Designing a minibinder against the motility quorum-sensing regulator toxin

The starting design is a 65-residue minibinder that lays its first and third helices against a helix and nearby loop of its target, the motility quorum-sensing regulator (toxin of MqsA) from an unclassified Butyrivibrio.

Target: MPDVLPPPADKWIVQSELIRIKLILDNPQNVTFAGERNKNMEFLAELGITPEGCFTYLRQMSYKNYLSGPTNDRDTDDKACIWEFGLVIECTNVYVKIKHLSDEGLLILSFHKAEKPFIFRFS

Starting binder: SSEPEQRQQFREMIAEYRAISDRNGFDEGGDPEADSAMAAVDTASVDDLKRRMLRLIRKLQRAAQ

Structure prediction before any mutation:
Amino acid sequence: MPDVLPPPADKWIVQSELIRIKLILDNPQNVTFAGERNKNMEFLAELGITPEGCFTYLRQMSYKNYLSGPTNDRDTDDKACIWEFGLVIECTNVYVKIKHLSDEGLLILSFHKAEKPFIFRFS
Amino acid sequence: SSEPEQRQQFREMIAEYRAISDRNGFDEGGDPEADSAMAAVDTASVDDLKRRMLRLIRKLQRAAQ
């Protein structure tokens, strides 16, 4: 048997988190982009956009883009702060990973080409 | 986004918050904070509406715990 995916968060929990993400995106100084990750900067360059340029795509997400979360940040042991989404941009599957730094702060950890197919939890 | 578009987005977010709250039974006894936010959507500053909306979302998320 293949590995069993963890159960998804309830749809309303995902919807509430997306509202919060979109509100924070409207305060760009509270959003950090992980530019030290080569895949992120290479993908931005390929699209010809700045880190703030990716916010347009993130604002269009709905619960149908949800892949996973909340999960812990394994590097810092911060609890229940990681959310993962999948997008399609110009026929490319794009993997998005977002960490809540606070109620009002976000870190965009991943915005790059997906390395495997998405398993969307809602349709 | 223009300011009228932002205010329309806030109206939609508050409505979505209410729909989520209602479907899950979280608003028994009403929700005066949401009522106040909707009444202020055209008159409060955009920054004030953001703070109010974040407070509503945090309240909803605490109900999940």

Binder residues Phe10, Met13, Met53 and Leu54 surround target Leu23, while Met13, Glu16 and Ile57 meet target Ile19. The binder's Ile20, Asn24, Phe26, Leu60 and Ala64 gather around target Trp12. Its Gln61 hydrogen-bonds to target Ser16 and Glu17, and its Arg58 forms a salt bridge with target Asp103.

All structures are computed, and every effect on binding is judged from a predicted interface rather than measured. Mutations always refer to the binder.

1. Problem: What does p.Met13Phe do in the first helix? Solution: It scores below the starting design. Methionine rests against target Ile19 and Leu23, whereas the variant cannot be placed reliably. A rigid ring may fit poorly where a flexible chain lies.

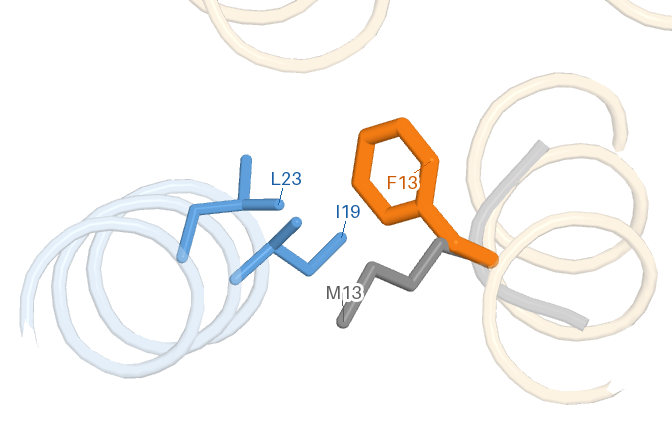
Mutation p.Met13Phe on the earlier pose, with the old side chain gray, the new one orange, and target Ile19 and Leu23 blue. These views use one predicted model apiece and draw its polar contacts as dashes; the text goes by what most predictions agree on, which may be fewer bonds.

2. Problem: How do p.Ile20Met, p.Leu54Met and p.Leu60Gln fare together? Solution: They are predicted to impair binding. Originally, Ile20 touches target Trp12 and Gln15, Leu54 touches target Arg20, Leu23 and Glu104, and Leu60 touches target Trp12. The new pose is uncertain, and no single mutation can be blamed.

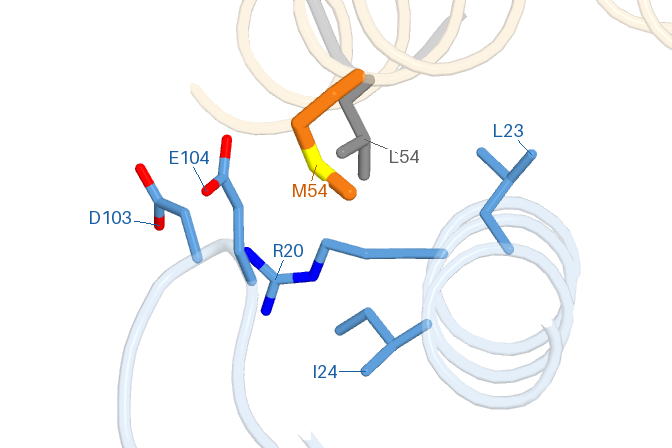
Mutation p.Leu54Met on the earlier pose, near target Arg20, Leu23 and Glu104.

3. Problem: What follows from p.Ile57Glu in the third helix? Solution: It is expected to hurt. Isoleucine sits against target Ser16 and Ile19, and no dependable pose emerges with glutamate. Burying a charge here is probably costly.

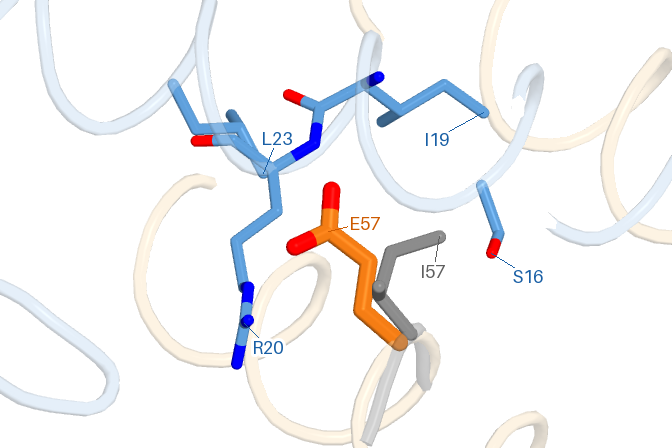
Mutation p.Ile57Glu on the earlier pose, near target Ser16 and Ile19.

4. Problem: How does p.Asn24Phe fare in the first helix? Solution: The variant scores below the start. Asparagine contacts target Trp12, but phenylalanine leaves the binder's placement unresolved, perhaps because its ring crowds the site.

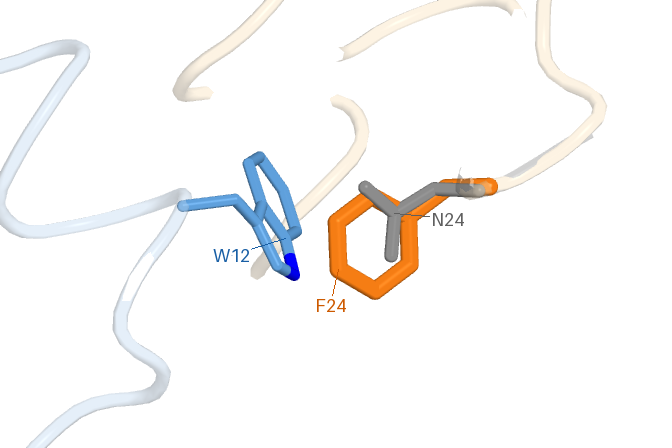
Mutation p.Asn24Phe on the earlier pose, beside target Trp12.

5. Problem: What does p.Lys50Arg do in the third helix? Solution: It is predicted to improve binding greatly and gives the best design so far. Lysine only grazes target Asp26 and Asn27, while arginine settles against target Leu23 and Asn27. Both are positive, so arginine's reach and broad, flat tip probably matter. Contact with target Ser16 also passes from binder Ile57 to Leu60.

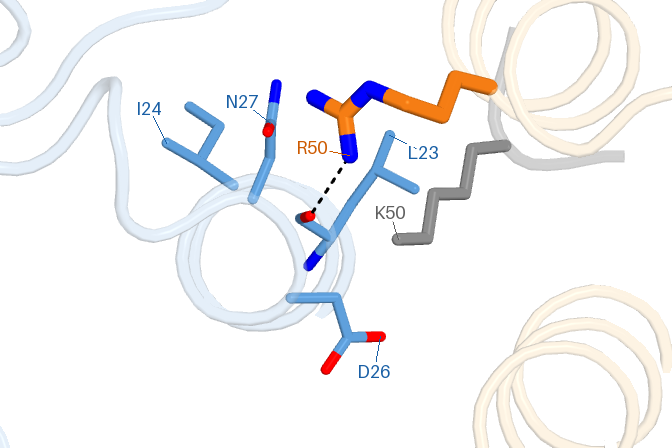
Mutation p.Lys50Arg with target Leu23, Asp26 and Asn27.

6. Problem: How does p.Gln61Tyr fare in the third helix? Solution: It scores far below the best design so far. Glutamine hydrogen-bonds to target Ser16 and Glu17, and the variant has no convincing pose. A bulky phenol probably cannot reproduce the amide's bonding geometry.

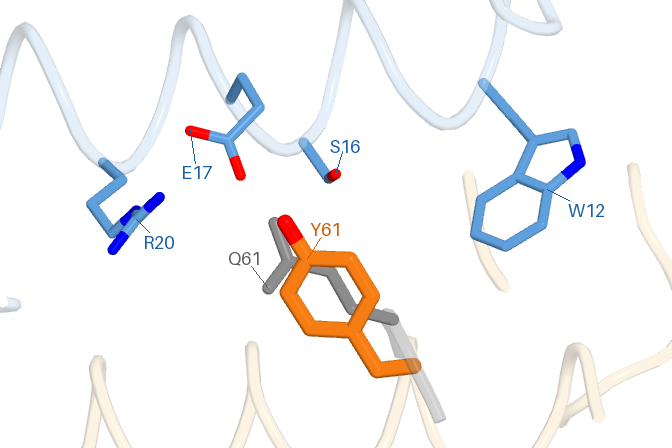
Mutation p.Gln61Tyr on the earlier pose, near target Ser16 and Glu17.

7. Problem: What does p.Asn24Phe do with binder Arg50 in place? Solution: It is expected to hurt badly. Like asparagine, the ring touches target Trp12, but binder Arg23 now lies near the similarly charged target Lys11, and Arg50 leaves target Leu23. Accommodating the ring may shift the binder.

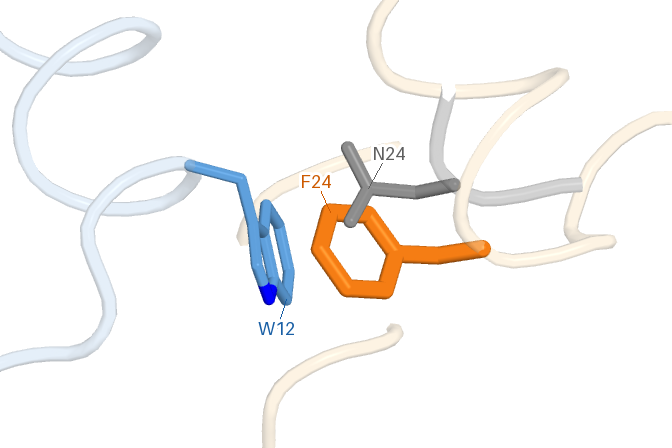
Mutation p.Asn24Phe beside target Trp12.

8. Problem: What follows from p.Leu60Ile in the third helix? Solution: It scores about the same and is not kept. Isoleucine still meets target Trp12, and binder Ile57 takes over target Ser16, although Arg50 loses target Leu23. Either aliphatic shape seems acceptable.

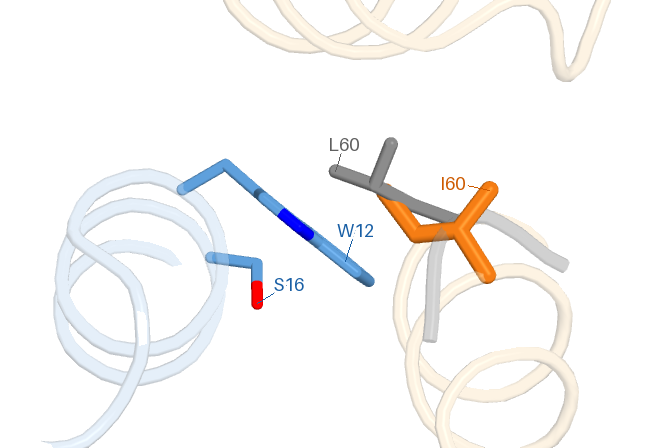
Mutation p.Leu60Ile with target Trp12 and Ser16.

9. Problem: What is the effect of p.Gln61Glu? Solution: It is predicted to impair binding severely. Glutamine's bonds to target Ser16 and Glu17 give way to an uncertain pose. Glutamate has a similar shape, but lacks the amide's hydrogen-bond donor and may repel target Glu17.

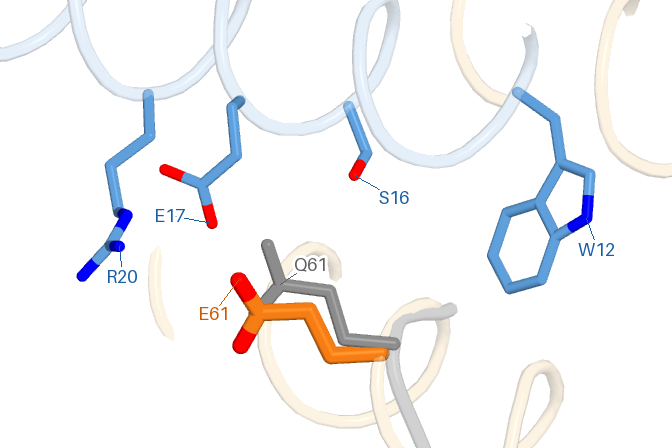
Mutation p.Gln61Glu on the earlier pose, near target Ser16 and Glu17.

10. Problem: How does p.Phe10Met fare in the first helix? Solution: Predicted binding is essentially unchanged, and phenylalanine stays. Both side chains cover target Leu23, suggesting that hydrophobic contact suffices without a ring. Binder Ile57 replaces Leu60 against target Ser16.

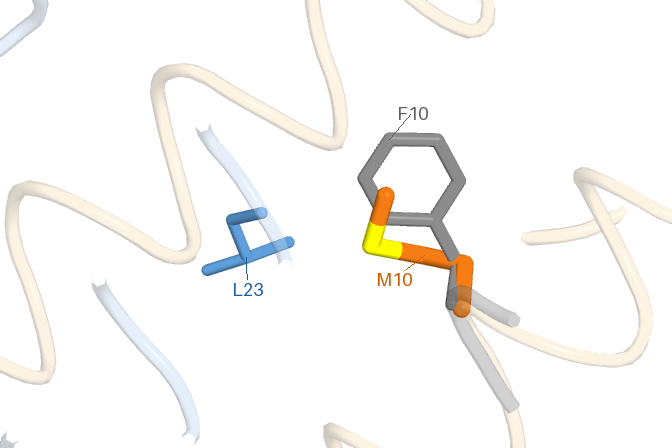
Mutation p.Phe10Met beside target Leu23.

11. Problem: What does p.Arg58Ala do in the third helix? Solution: The variant scores far below the best design so far. Arginine lies against target Asp103 and forms a salt bridge with it, while alanine makes no lasting target contact. The missing charge pair is the likely cause.

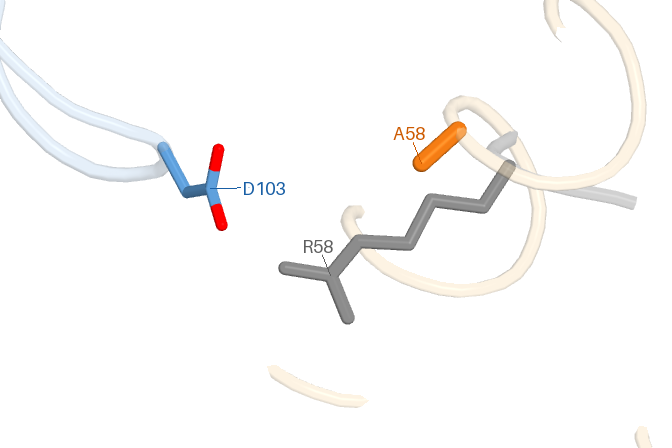
Mutation p.Arg58Ala with target Asp103.

12. Problem: What follows from p.Arg50Tyr? Solution: It is expected to hurt greatly. Tyrosine gives up arginine's contacts with target Leu23 and Asn27 without a stable replacement. Binder Phe10, Met13 and Gln61 also lose their links to target Leu23, Lys22 and Ser16, respectively, suggesting that arginine helps seat both helices.

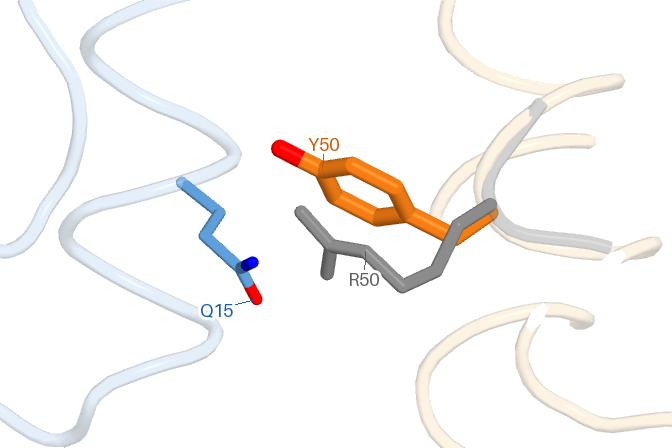
Mutation p.Arg50Tyr with target Gln15, the old binder overlaid on the new pose.

13. Problem: How does p.Gln6Ile fare in the first helix? Solution: It scores about level and is not carried forward. Glutamine only brushes target Asp26, and isoleucine finds no consistent partner, so little seems at stake. Binder Gln61 also loses its bond to target Ser16 without evident cost.

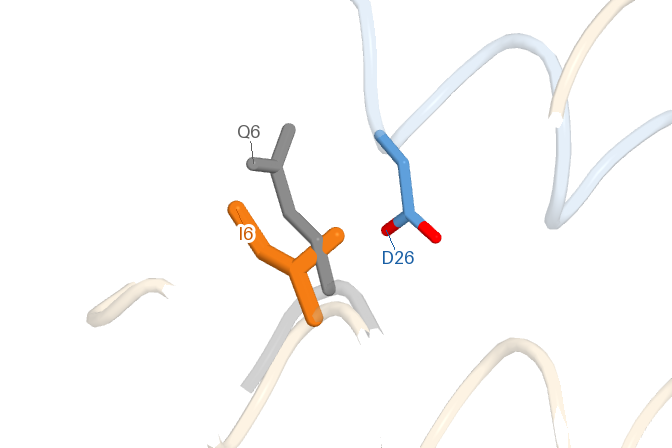
Mutation p.Gln6Ile with target Asp26.

14. Problem: What is the effect of p.Arg58Tyr? Solution: It is predicted to impair binding. The salt bridge to target Asp103 disappears, and tyrosine holds no regular contact. Together with the alanine result, this suggests that the site favors a long, positive side chain.

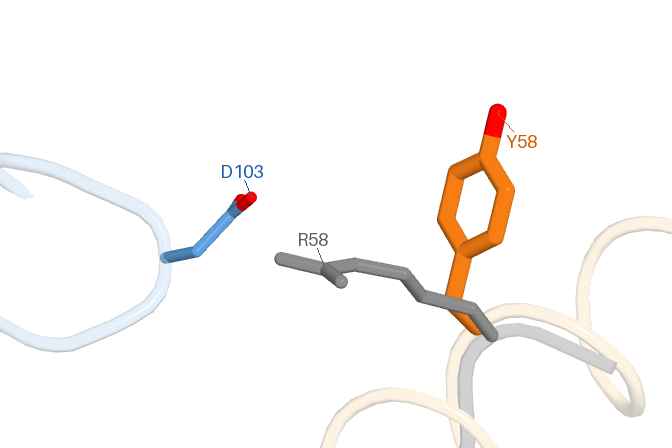
Mutation p.Arg58Tyr with target Asp103.

15. Problem: What does p.Asn24Ile do? Solution: It is expected to help and is carried forward. Isoleucine retains contact with target Trp12, perhaps fitting more easily than phenylalanine. Far away, binder Gln6 gains a hydrogen bond to target Asp26, and binder Arg50 gains a salt bridge to that residue and a bond to its backbone. Meanwhile, Phe26 leaves target Trp12 and Gln61 loses its bond to target Ser16. The benefit may come from reseating the binder.

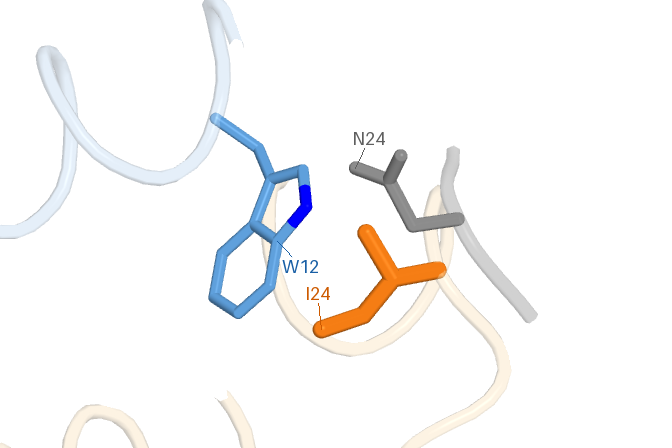
Mutation p.Asn24Ile beside target Trp12.

16. Problem: How does p.Asp42Pro fare in a binder loop? Solution: It scores far below the best design so far. Neither residue holds a target contact, yet binder Gln6 and Arg50 lose their bonds to target Asp26. Proline's constrained backbone may alter how the helices sit.

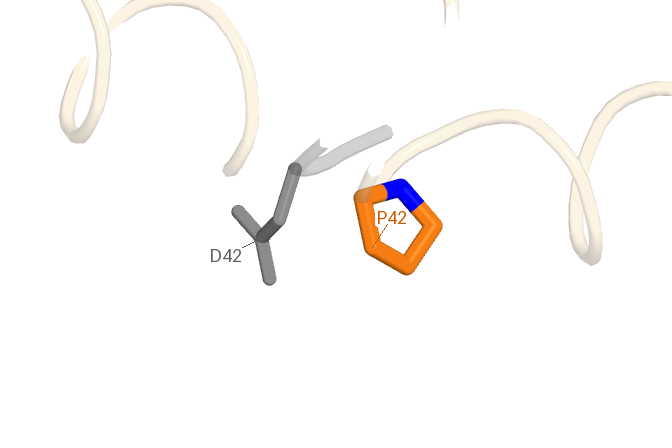
Mutation p.Asp42Pro, with no target residue near enough to draw.

17. Problem: How do p.Ile24Asn, p.Met53Ile and p.Arg55Ala fare together? Solution: The variant scores above the best design so far and replaces it. Position 24 still touches target Trp12, position 53 still touches target Leu23, and position 55 remains without a regular partner. Binder Phe10 gains target Asp26, Phe26 regains target Trp12, and Leu54 trades target Leu23 for Arg20. Hydrogen bonds from binder Arg23 to target Gln15 and from binder Gln61 to target Arg20 disappear. Better packing may explain the result, but no mutation can be credited alone.

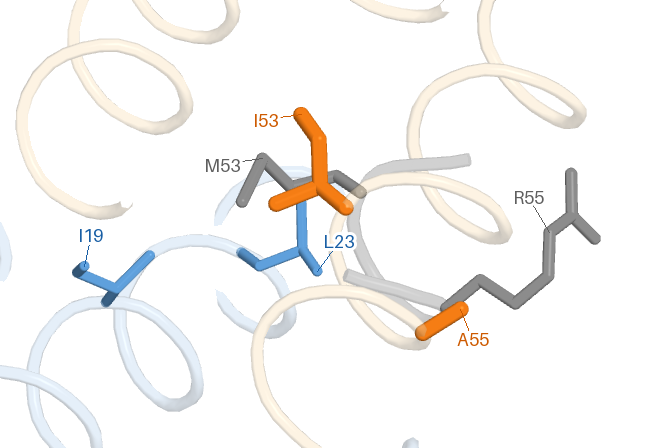
Mutations p.Met53Ile and p.Arg55Ala with target Ile19 and Leu23.

The best design overall comes from step 17 and scores far above the start, with a confidently predicted interface. It carries p.Lys50Arg, p.Met53Ile and p.Arg55Ala, with position 24 back to asparagine.

Final binder: SSEPEQRQQFREMIAEYRAISDRNGFDEGGDPEADSAMAAVDTASVDDLRRRILALIRKLQRAAQ

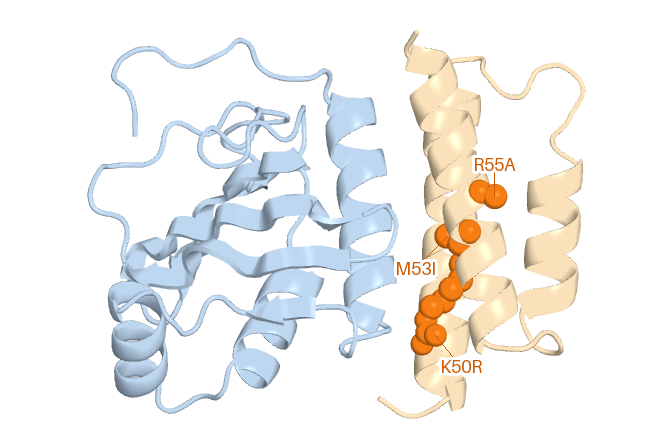
The final complex, with the target pale blue, the binder pale orange, and side chains that differ from the start as orange spheres.

Against this target, the predictions favor hydrophobic cover over its Trp12, Ile19 and Leu23, supplied by binder Phe10, Met13, Ile20, Phe26, Ile53, Ile57, Leu60 and Ala64. Methionine is tolerated at binder position 10 and isoleucine at 60, while asparagine or isoleucine suits 24. They also favor three polar anchors on the binder: arginine at 50 for target Asp26 and Asn27, arginine at 58 for target Asp103, and glutamine's neutral amide at 61 for target Ser16 and Glu17. They disfavor phenylalanine at binder positions 13 and 24, tyrosine at any of the anchors, alanine at 58, glutamate at 57 or 61, and proline at loop position 42.